Mutating a minibinder against a MerR family regulator

The target is the mercuric resistance operon regulatory protein of Propionivibrio, a MerR family transcriptional regulator.

Target sequence, possibly a single domain: MTSELSKGLTSIVDLAEASGIAIGTIRHYQNVGLIQKPARAQYGGFRRYTQEDIDRLKFIQNALDIGFTLKEIAEILQHQRKGEESALFALLNSRKSAIEKEIRTLNRNLEYLVNLSAHCTPTQASAPG

The site is almost entirely helical. It combines hydrophobic target residues, including F59, I66, I76, L88, F89, L92 and I103, with charged ones such as D65, E85 and K96.

Starting sequence of the 63-residue binder: SRRARRRRYARAAQRRYRRAERRRRRRAASGEARTREGRIEDAEDEVELKLNAILIWIFSTPQ

Folding the sequences together gives this model.
């Protein structure tokens, strides 16, 4: 089923169903060059999508989820095509470090709020202001 | 070779993915995921899962 479905995808609607990604989002990715439109059949009409298209969509969604912009995703794809492994790892490691710093910052801010709440109980309220 | 190097990168990413997934499952089963420390660790492991899924795709996909 999965292999037959990916081989038989004939429309962007089929790709959206298989990937779980909205049609408009897929078209946007095609328009900005993040995924390819498959060639039409030689004398018309239907484009054929594959499992590779689904996997590339998942890659794009994962990258967006961790905070890459569409421009940065295009850069990742360029580095992949050119075999520029150092540049590729540098982008990924930089994003990882930025997220880890954000997690630490947000956790520290939460600690401050939790500590403020602990000192402001009704029977032991701190000074106003 | 480049092909062998790419396979090594993909396999390493797969191992990291599985380790992060296992840590998340363990915290969920133990109830530690409900603590603040456990939620932070889950957030960190979610990043690991997504980053390593990206690396797996990058180095498993033919050029």
């Amino acid at each position: 089923m999965t292999s037959e479905l990916s081989k038989g995808l004939t429309s962007i609607v089929d790709l959206a169903e298989a990937s779980g990604i909205a049609i408009g989002t897929i078209r946007h990715y095609q328009n900005v060059g993040l995924i390819q439109k498959p060639a039409r059949a030689q004398y018309g009409g239907f484009r054929r999508y594959t499992q590779e298209d689904i996997d590339r969509l998942k890659f794009i969604q994962n990258a967006l989820d961790i905070g890459f912009t569409l421009k940065e995703i295009a850069e990742i794809l360029q580095h992949q095509r050119k075999g520029e492994e150092s540049a590729l790892f540098a982008l990924l490691n930089s994003r990882k470090s930025a997220i880890e710093k954000e997690i630490r910052t947000l956790n520290r801010n939460l600690e401050y709020l939790v500590n403020l709440s602990a000192h402001c109980t009704p029977t032991q309220a701190s000074a106003p202001g | 070779s480049r092909r062998a190097r790419r396979r090594r990168y993909a396999r390493a990413a797969q191992r990291r993915y599985r380790r992060a997934e296992r840590r998340r499952r363990r915290r969920a089963a133990s109830g530690e995921a409900r603590t603040r420390e456990g939620r932070i660790e889950d957030a960190e492991d979610e990043v690991e899962l997504k980053l390593n899924a990206i690396l797996i795709w990058i180095f498993s996909t033919p050029q």

The binder meets the target mainly through its second helix. Each variant is compared with the parent sequence, meaning the best design so far. All structures and binding effects here are model predictions, so experiments might show something different.

1. R5Q, R36P and E37A change binder R5, which forms a salt bridge with target E85, binder R36, which rests against target E111, and binder E37, which has no stable contact. Predicted engagement of the target is essentially unchanged, and the parent sequence stays. None of the new residues keeps a contact, while binder F59 reaches target E85, suggesting that both arginine contacts are dispensable here.

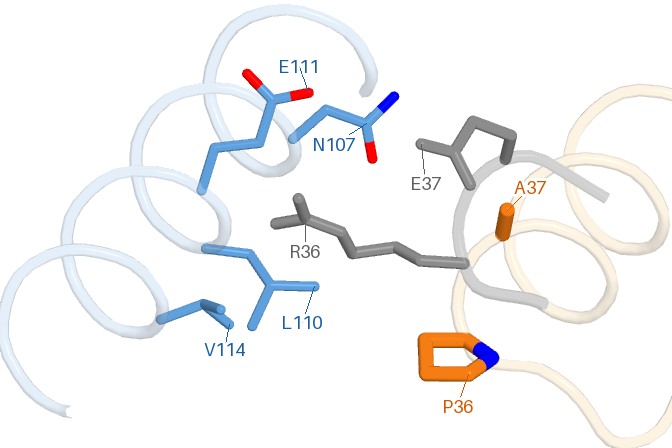
R36P and E37A near target N107, L110 and E111, with old side chains gray, new ones orange and target residues blue. Each close-up shows one of several predicted models, with close polar atoms joined by dashes; the text goes by what most predictions agree on, which may be fewer bonds.

2. R36P is paired with F59Y, which alters a second-helix ring lying against target L88 and F89. The predicted affinity trails that of the parent sequence. P36 makes no contact, the tyrosine keeps only target F89, and binder I58 loses target I76. A hydroxyl may fit poorly on this hydrophobic patch.

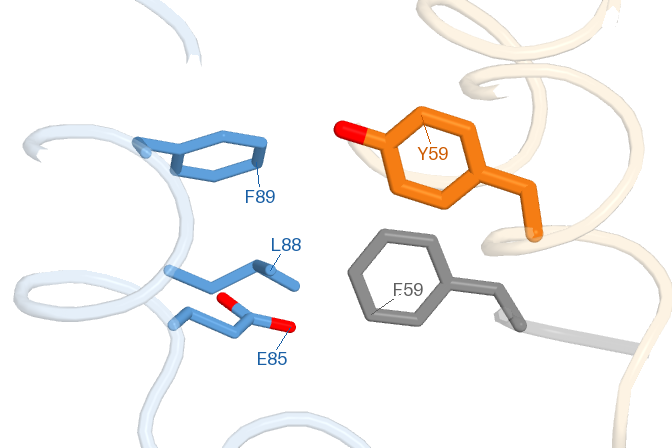
F59Y beside target E85, L88 and F89.

3. R5F replaces the first-helix partner of target E85, and L51S replaces a second-helix leucine touching target I66 and K96. With these mutations, the binder is predicted to hold the target far less firmly. F5 finds target F89, but S51 only grazes target I66, and binder L55 loses target F89. Serine probably leaves the middle of the interface underfilled.

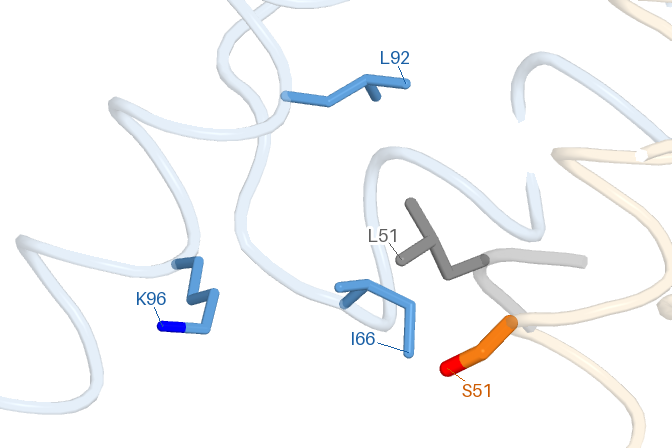
L51S with target I66, L92 and K96.

4. R5E reverses the charge facing target E85, while I58D replaces an isoleucine that contacts target F59, I76 and L88 and shares a backbone hydrogen bond with target Q80. Benchmarked against the parent sequence, the variant ranks far lower for predicted binding. No reliable bound arrangement emerges. Burying a carboxylate and bringing like charges together are both plausible costs.

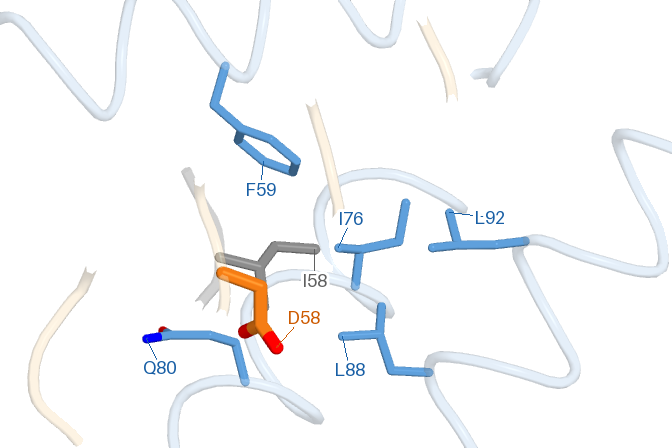
I58D among target F59, I76, Q80 and L88.

5. R36Y changes the arginine beside target E111, and W57V changes a second-helix tryptophan spanning target D55, R56, F59 and L77. Modelled engagement wanes sharply. The binder cannot be placed with confidence. Valine may be too small to cover the ring's surface, although neither mutation is tested alone.

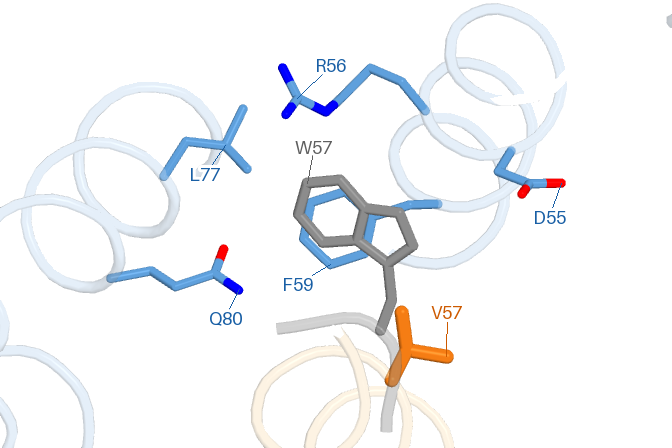
W57V with target D55, R56, F59 and L77.

6. E44L, W57F and I58L alter second-helix residues that respectively touch target I103, the surface around target R56, and target F59, I76 and L88. The predicted affinity exceeds that of the parent sequence, and all three are carried forward. L44 adds target E100, F57 gives up only target L77, and L58 adds packing against target Q80. Leucine may suit the neighborhood of target I103 and E100 better than glutamate does, but the credit cannot be divided.

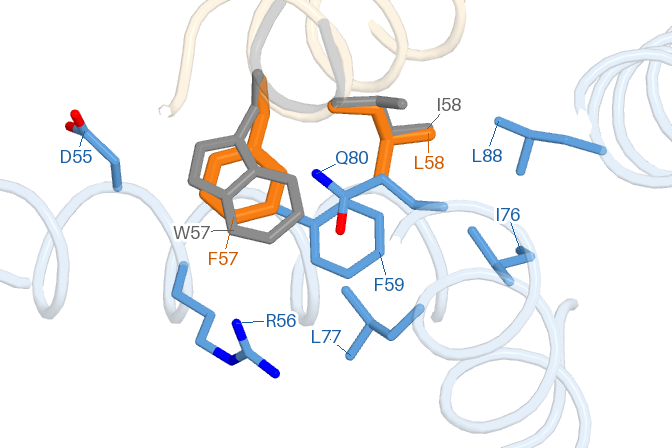
I58L and W57F with target R56, F59, I76, Q80 and L88.

7. R36P replaces an arginine now lying against target L110, and T61L replaces a tail-loop threonine that skims target E52 and Q80. With this pair, the binder is expected to hold the target more firmly, and both join the parent sequence. P36 has no lasting contact, L61 meets target Q80, and binder A43 reaches target I103. Binder E37 also stops crowding target E111, so reduced repulsion and added packing may both contribute.

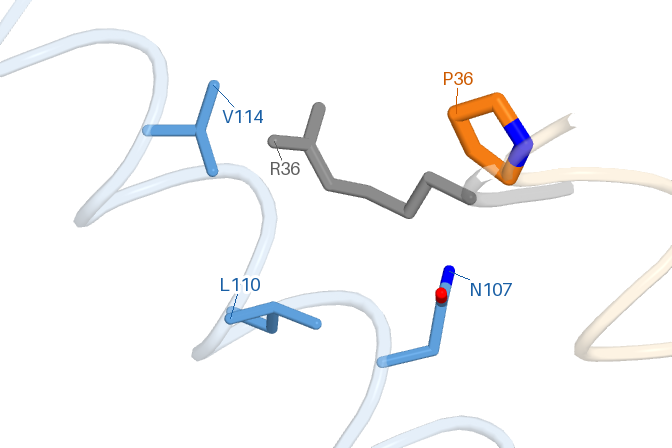
R36P near target N107, L110 and V114.

8. I40Y and L51Y change second-helix residues, the first touching target N107 and the second now touching target L92 and K96. Against the parent sequence, the variant ranks higher for predicted binding, and both mutations are kept. Y40 extends to target I103 and R104, while Y51 retains its packing and hydrogen-bonds to target N93. Together these gains apparently outweigh contacts lost elsewhere with target Q80, F89 and E100.

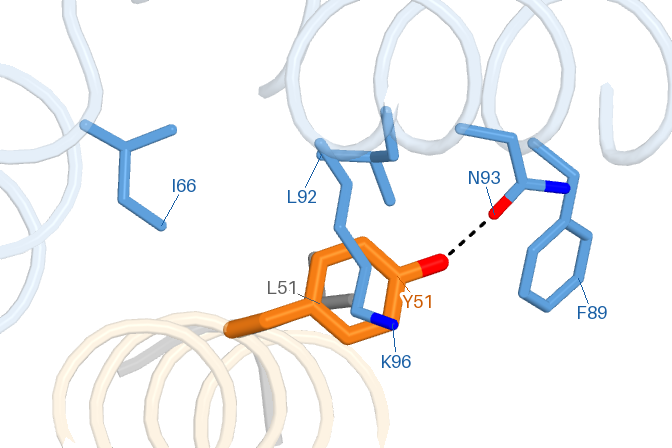
L51Y with target L92, N93 and K96.

9. L44F enlarges the residue against target I103, and E48Y replaces a glutamate that pairs with target K96 but lies near target E100. Predicted engagement weakens. F44 still meets target I103, Y48 finds no stable partner, and binder Y9 loses target E85. Losing the salt bridge to target K96 may outweigh any relief from repulsion.

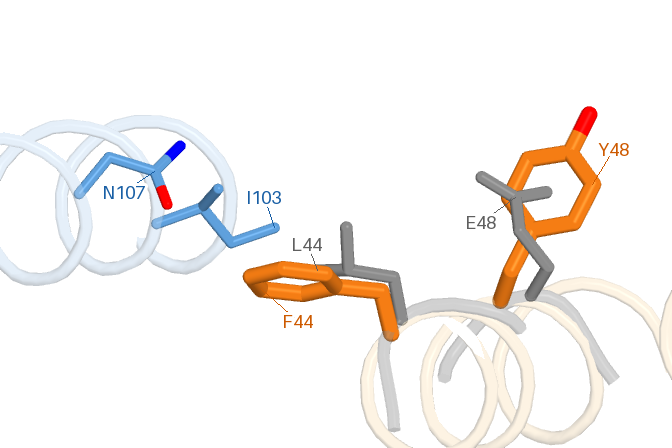
L44F and E48Y with target I103 and N107, the old binder overlaid on the new pose.

10. I54H changes a second-helix isoleucine nestled against target F59, N62 and A63, and Q63E changes the binder's last residue, which touches target R81. The computed affinity falls far below that of the parent sequence. H54 keeps those neighbors and adds a hydrogen bond to the target A63 backbone, while E63 loses contact and binder V47 leaves target I99. The new bond may not repay the cost of burying a polar ring.

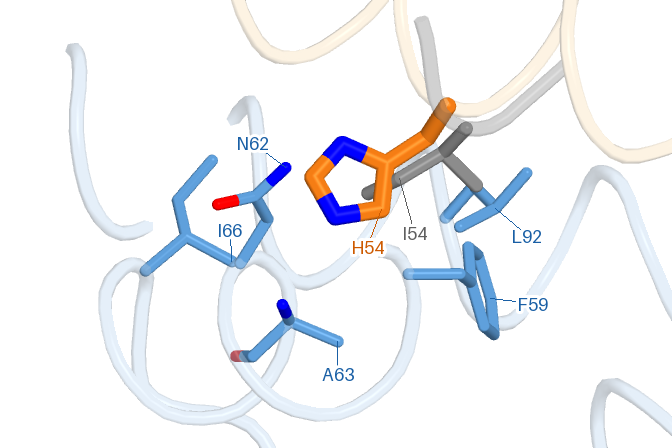
I54H with target F59, N62 and A63.

11. R5E and K50T replace the binder's salt-bridge partners for target E85 and D65, while L58N replaces the leucine among target F59, I76, Q80 and L88. With these mutations, the modelled binder holds the target far less firmly. Its placement is uncertain. As in variant 4, a polar residue at binder position 58 is a likely cause, but both variants also carry R5E.

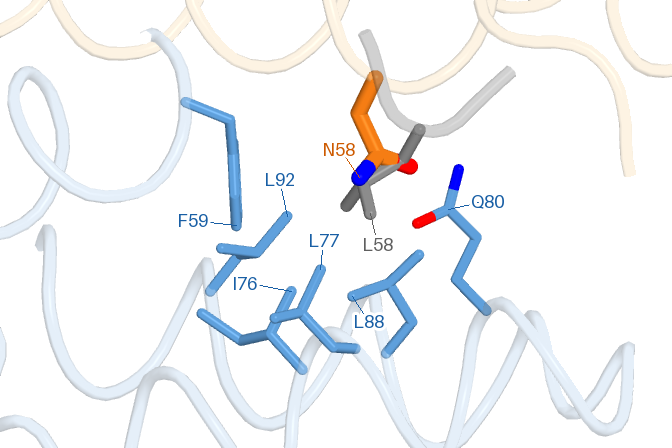
L58N among target F59, I76, Q80 and L88.

12. L61S and Q63W alter the binder's tail, where L61 now only brushes target E52 and Q80, and Q63 touches target R81. Benchmarked against the parent sequence, the variant ranks about equally for predicted binding and is not adopted. Neither new residue stays in contact, suggesting that the tail contributes little.

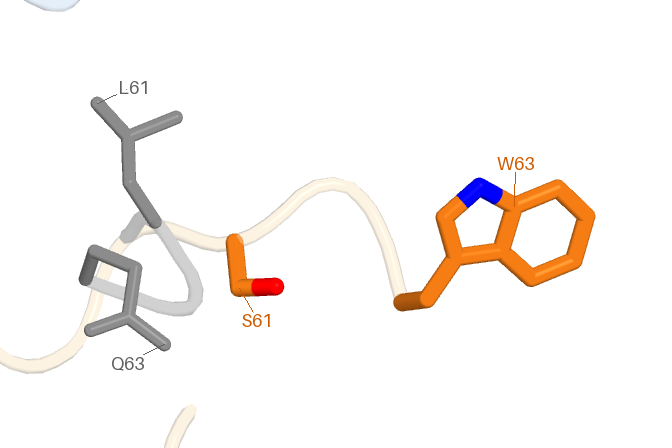
Q63W and L61S, with the old binder overlaid on the new pose and no target residue close enough to draw.

13. Y9F removes a first-helix hydroxyl bonded to target E85, Y40A trims the ring over target I103, R104 and N107, and E48M replaces the partner of target K96. Computed engagement wanes. F9 retains only target F89, A40 loses contact, and M48 just reaches target I103. Binder Y51 also loses target L92 and N93, so several small losses may be accumulating.

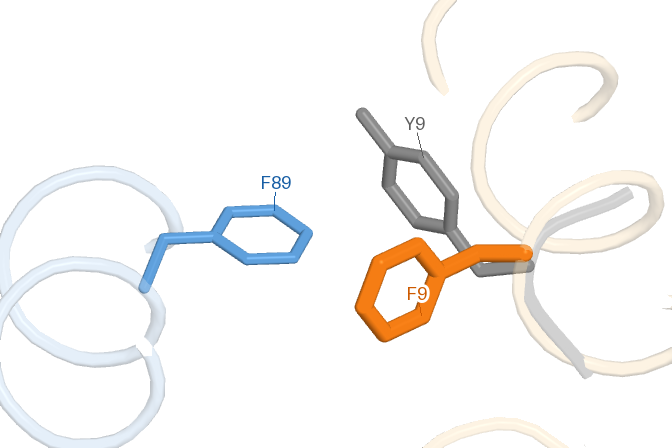
Y9F beside target F89, the old binder overlaid on the new pose.

14. Y40V changes the same ring over target I103, R104 and N107, and P62T changes a tail proline grazing target Q80. The predicted affinity roughly equals that of the parent sequence, which is retained. V40 keeps only target N107, and T62 has no stable contact. Binder L44 picks up target E100 and R104, perhaps compensating for the missing ring.

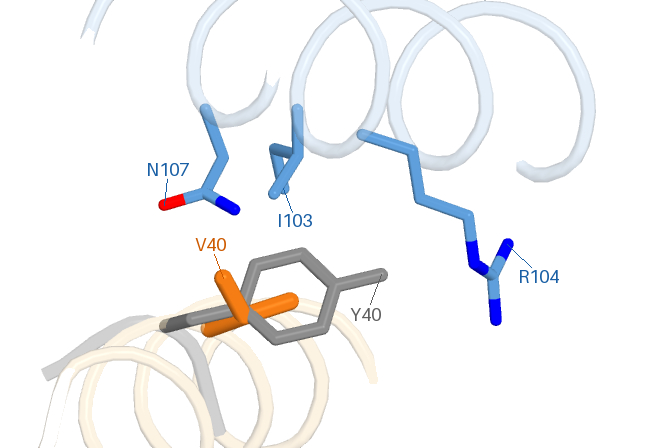
Y40V with target I103, R104 and N107.

15. R5M, L55Q and F59E replace, respectively, the partner of target E85, a leucine lightly touching target F89 and L92, and the ring against target L88 and F89. With them, the binder is predicted to hold the target far less firmly. Q55 keeps its light touch, M5 and E59 lose their contacts, and binder Y9 leaves target E85. Polar and charged groups probably suit this hydrophobic patch poorly.

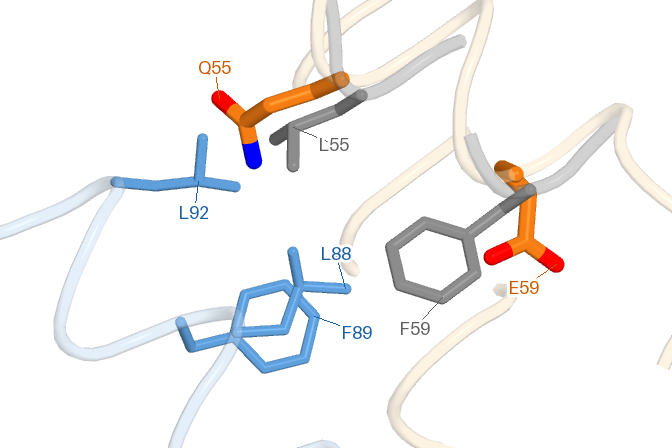
F59E and L55Q with target L88, F89 and L92.

16. P36L changes a proline just within reach of target N107, and Y51D replaces the tyrosine engaging target L92, N93 and K96. Compared with the parent sequence, the variant ranks far lower for predicted binding. There is no trustworthy complex to inspect. Together with variant 3, this suggests that short polar side chains fit badly at binder position 51.

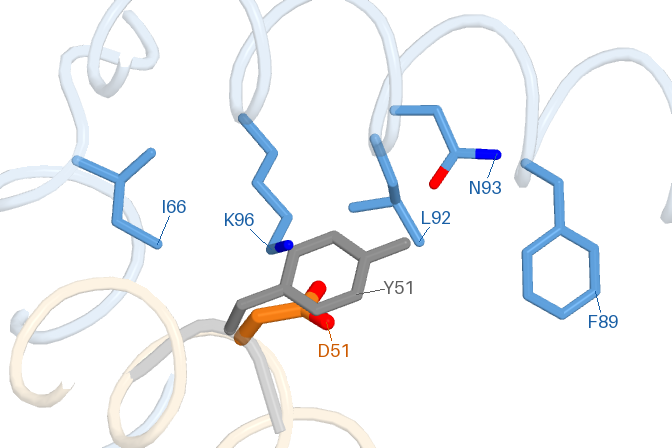
Y51D with target L92, N93 and K96, the variant overlaid on the earlier design's pose.

17. R2K changes a first-helix arginine skimming target R81 and G83, and Q63R changes the terminal glutamine against target R81. Predicted engagement remains about the same, so the parent sequence stands. K2 has no lasting contact and R63 only brushes target Q80 and R81, consistent with tolerant chain ends.

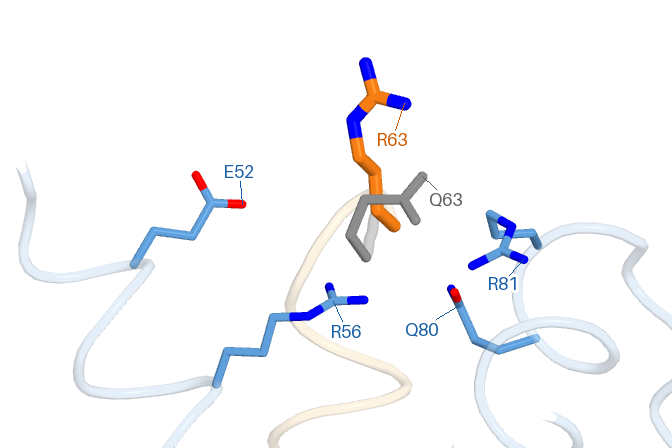
Q63R near target E52, R56, Q80 and R81.

The best design overall is variant 8, which carries R36P, I40Y, E44L, L51Y, W57F, I58L and T61L. Its predicted binding is far better than that of the starting design, and its interface is modelled with confidence.

Final sequence: SRRARRRRYARAAQRRYRRAERRRRRRAASGEARTPEGRYEDALDEVELKYNAILIFLFSLPQ

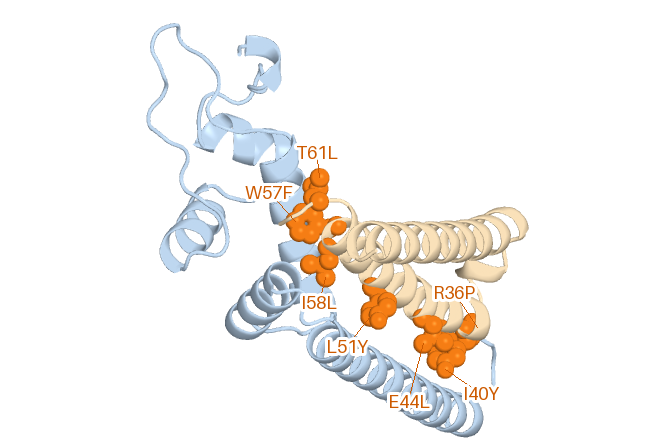
The final complex, with the target pale blue, the binder pale orange and side chains that differ from the start as orange spheres.

The predictions favor a largely hydrophobic face on the binder's second helix, although mutations always come in groups, so individual preferences are inferred. Binder position 51 suits a bulky residue, with tyrosine reaching target L92, N93 and K96. Positions 54 and 58 suit aliphatic side chains around target F59, and position 57 suits an aromatic ring. Binder L55 and F59 cover the patch around target F89.

Around this core, the predictions favor binder L44 against target I103, and keeping binder Y9, E48 and K50 paired with target E85, K96 and D65, respectively. Binder position 40 accepts valine as well as tyrosine, and the chain ends tolerate varied residues. The changes to avoid are small, polar or charged replacements in the core, which accompany every large drop in predicted binding, even when a new hydrogen bond forms.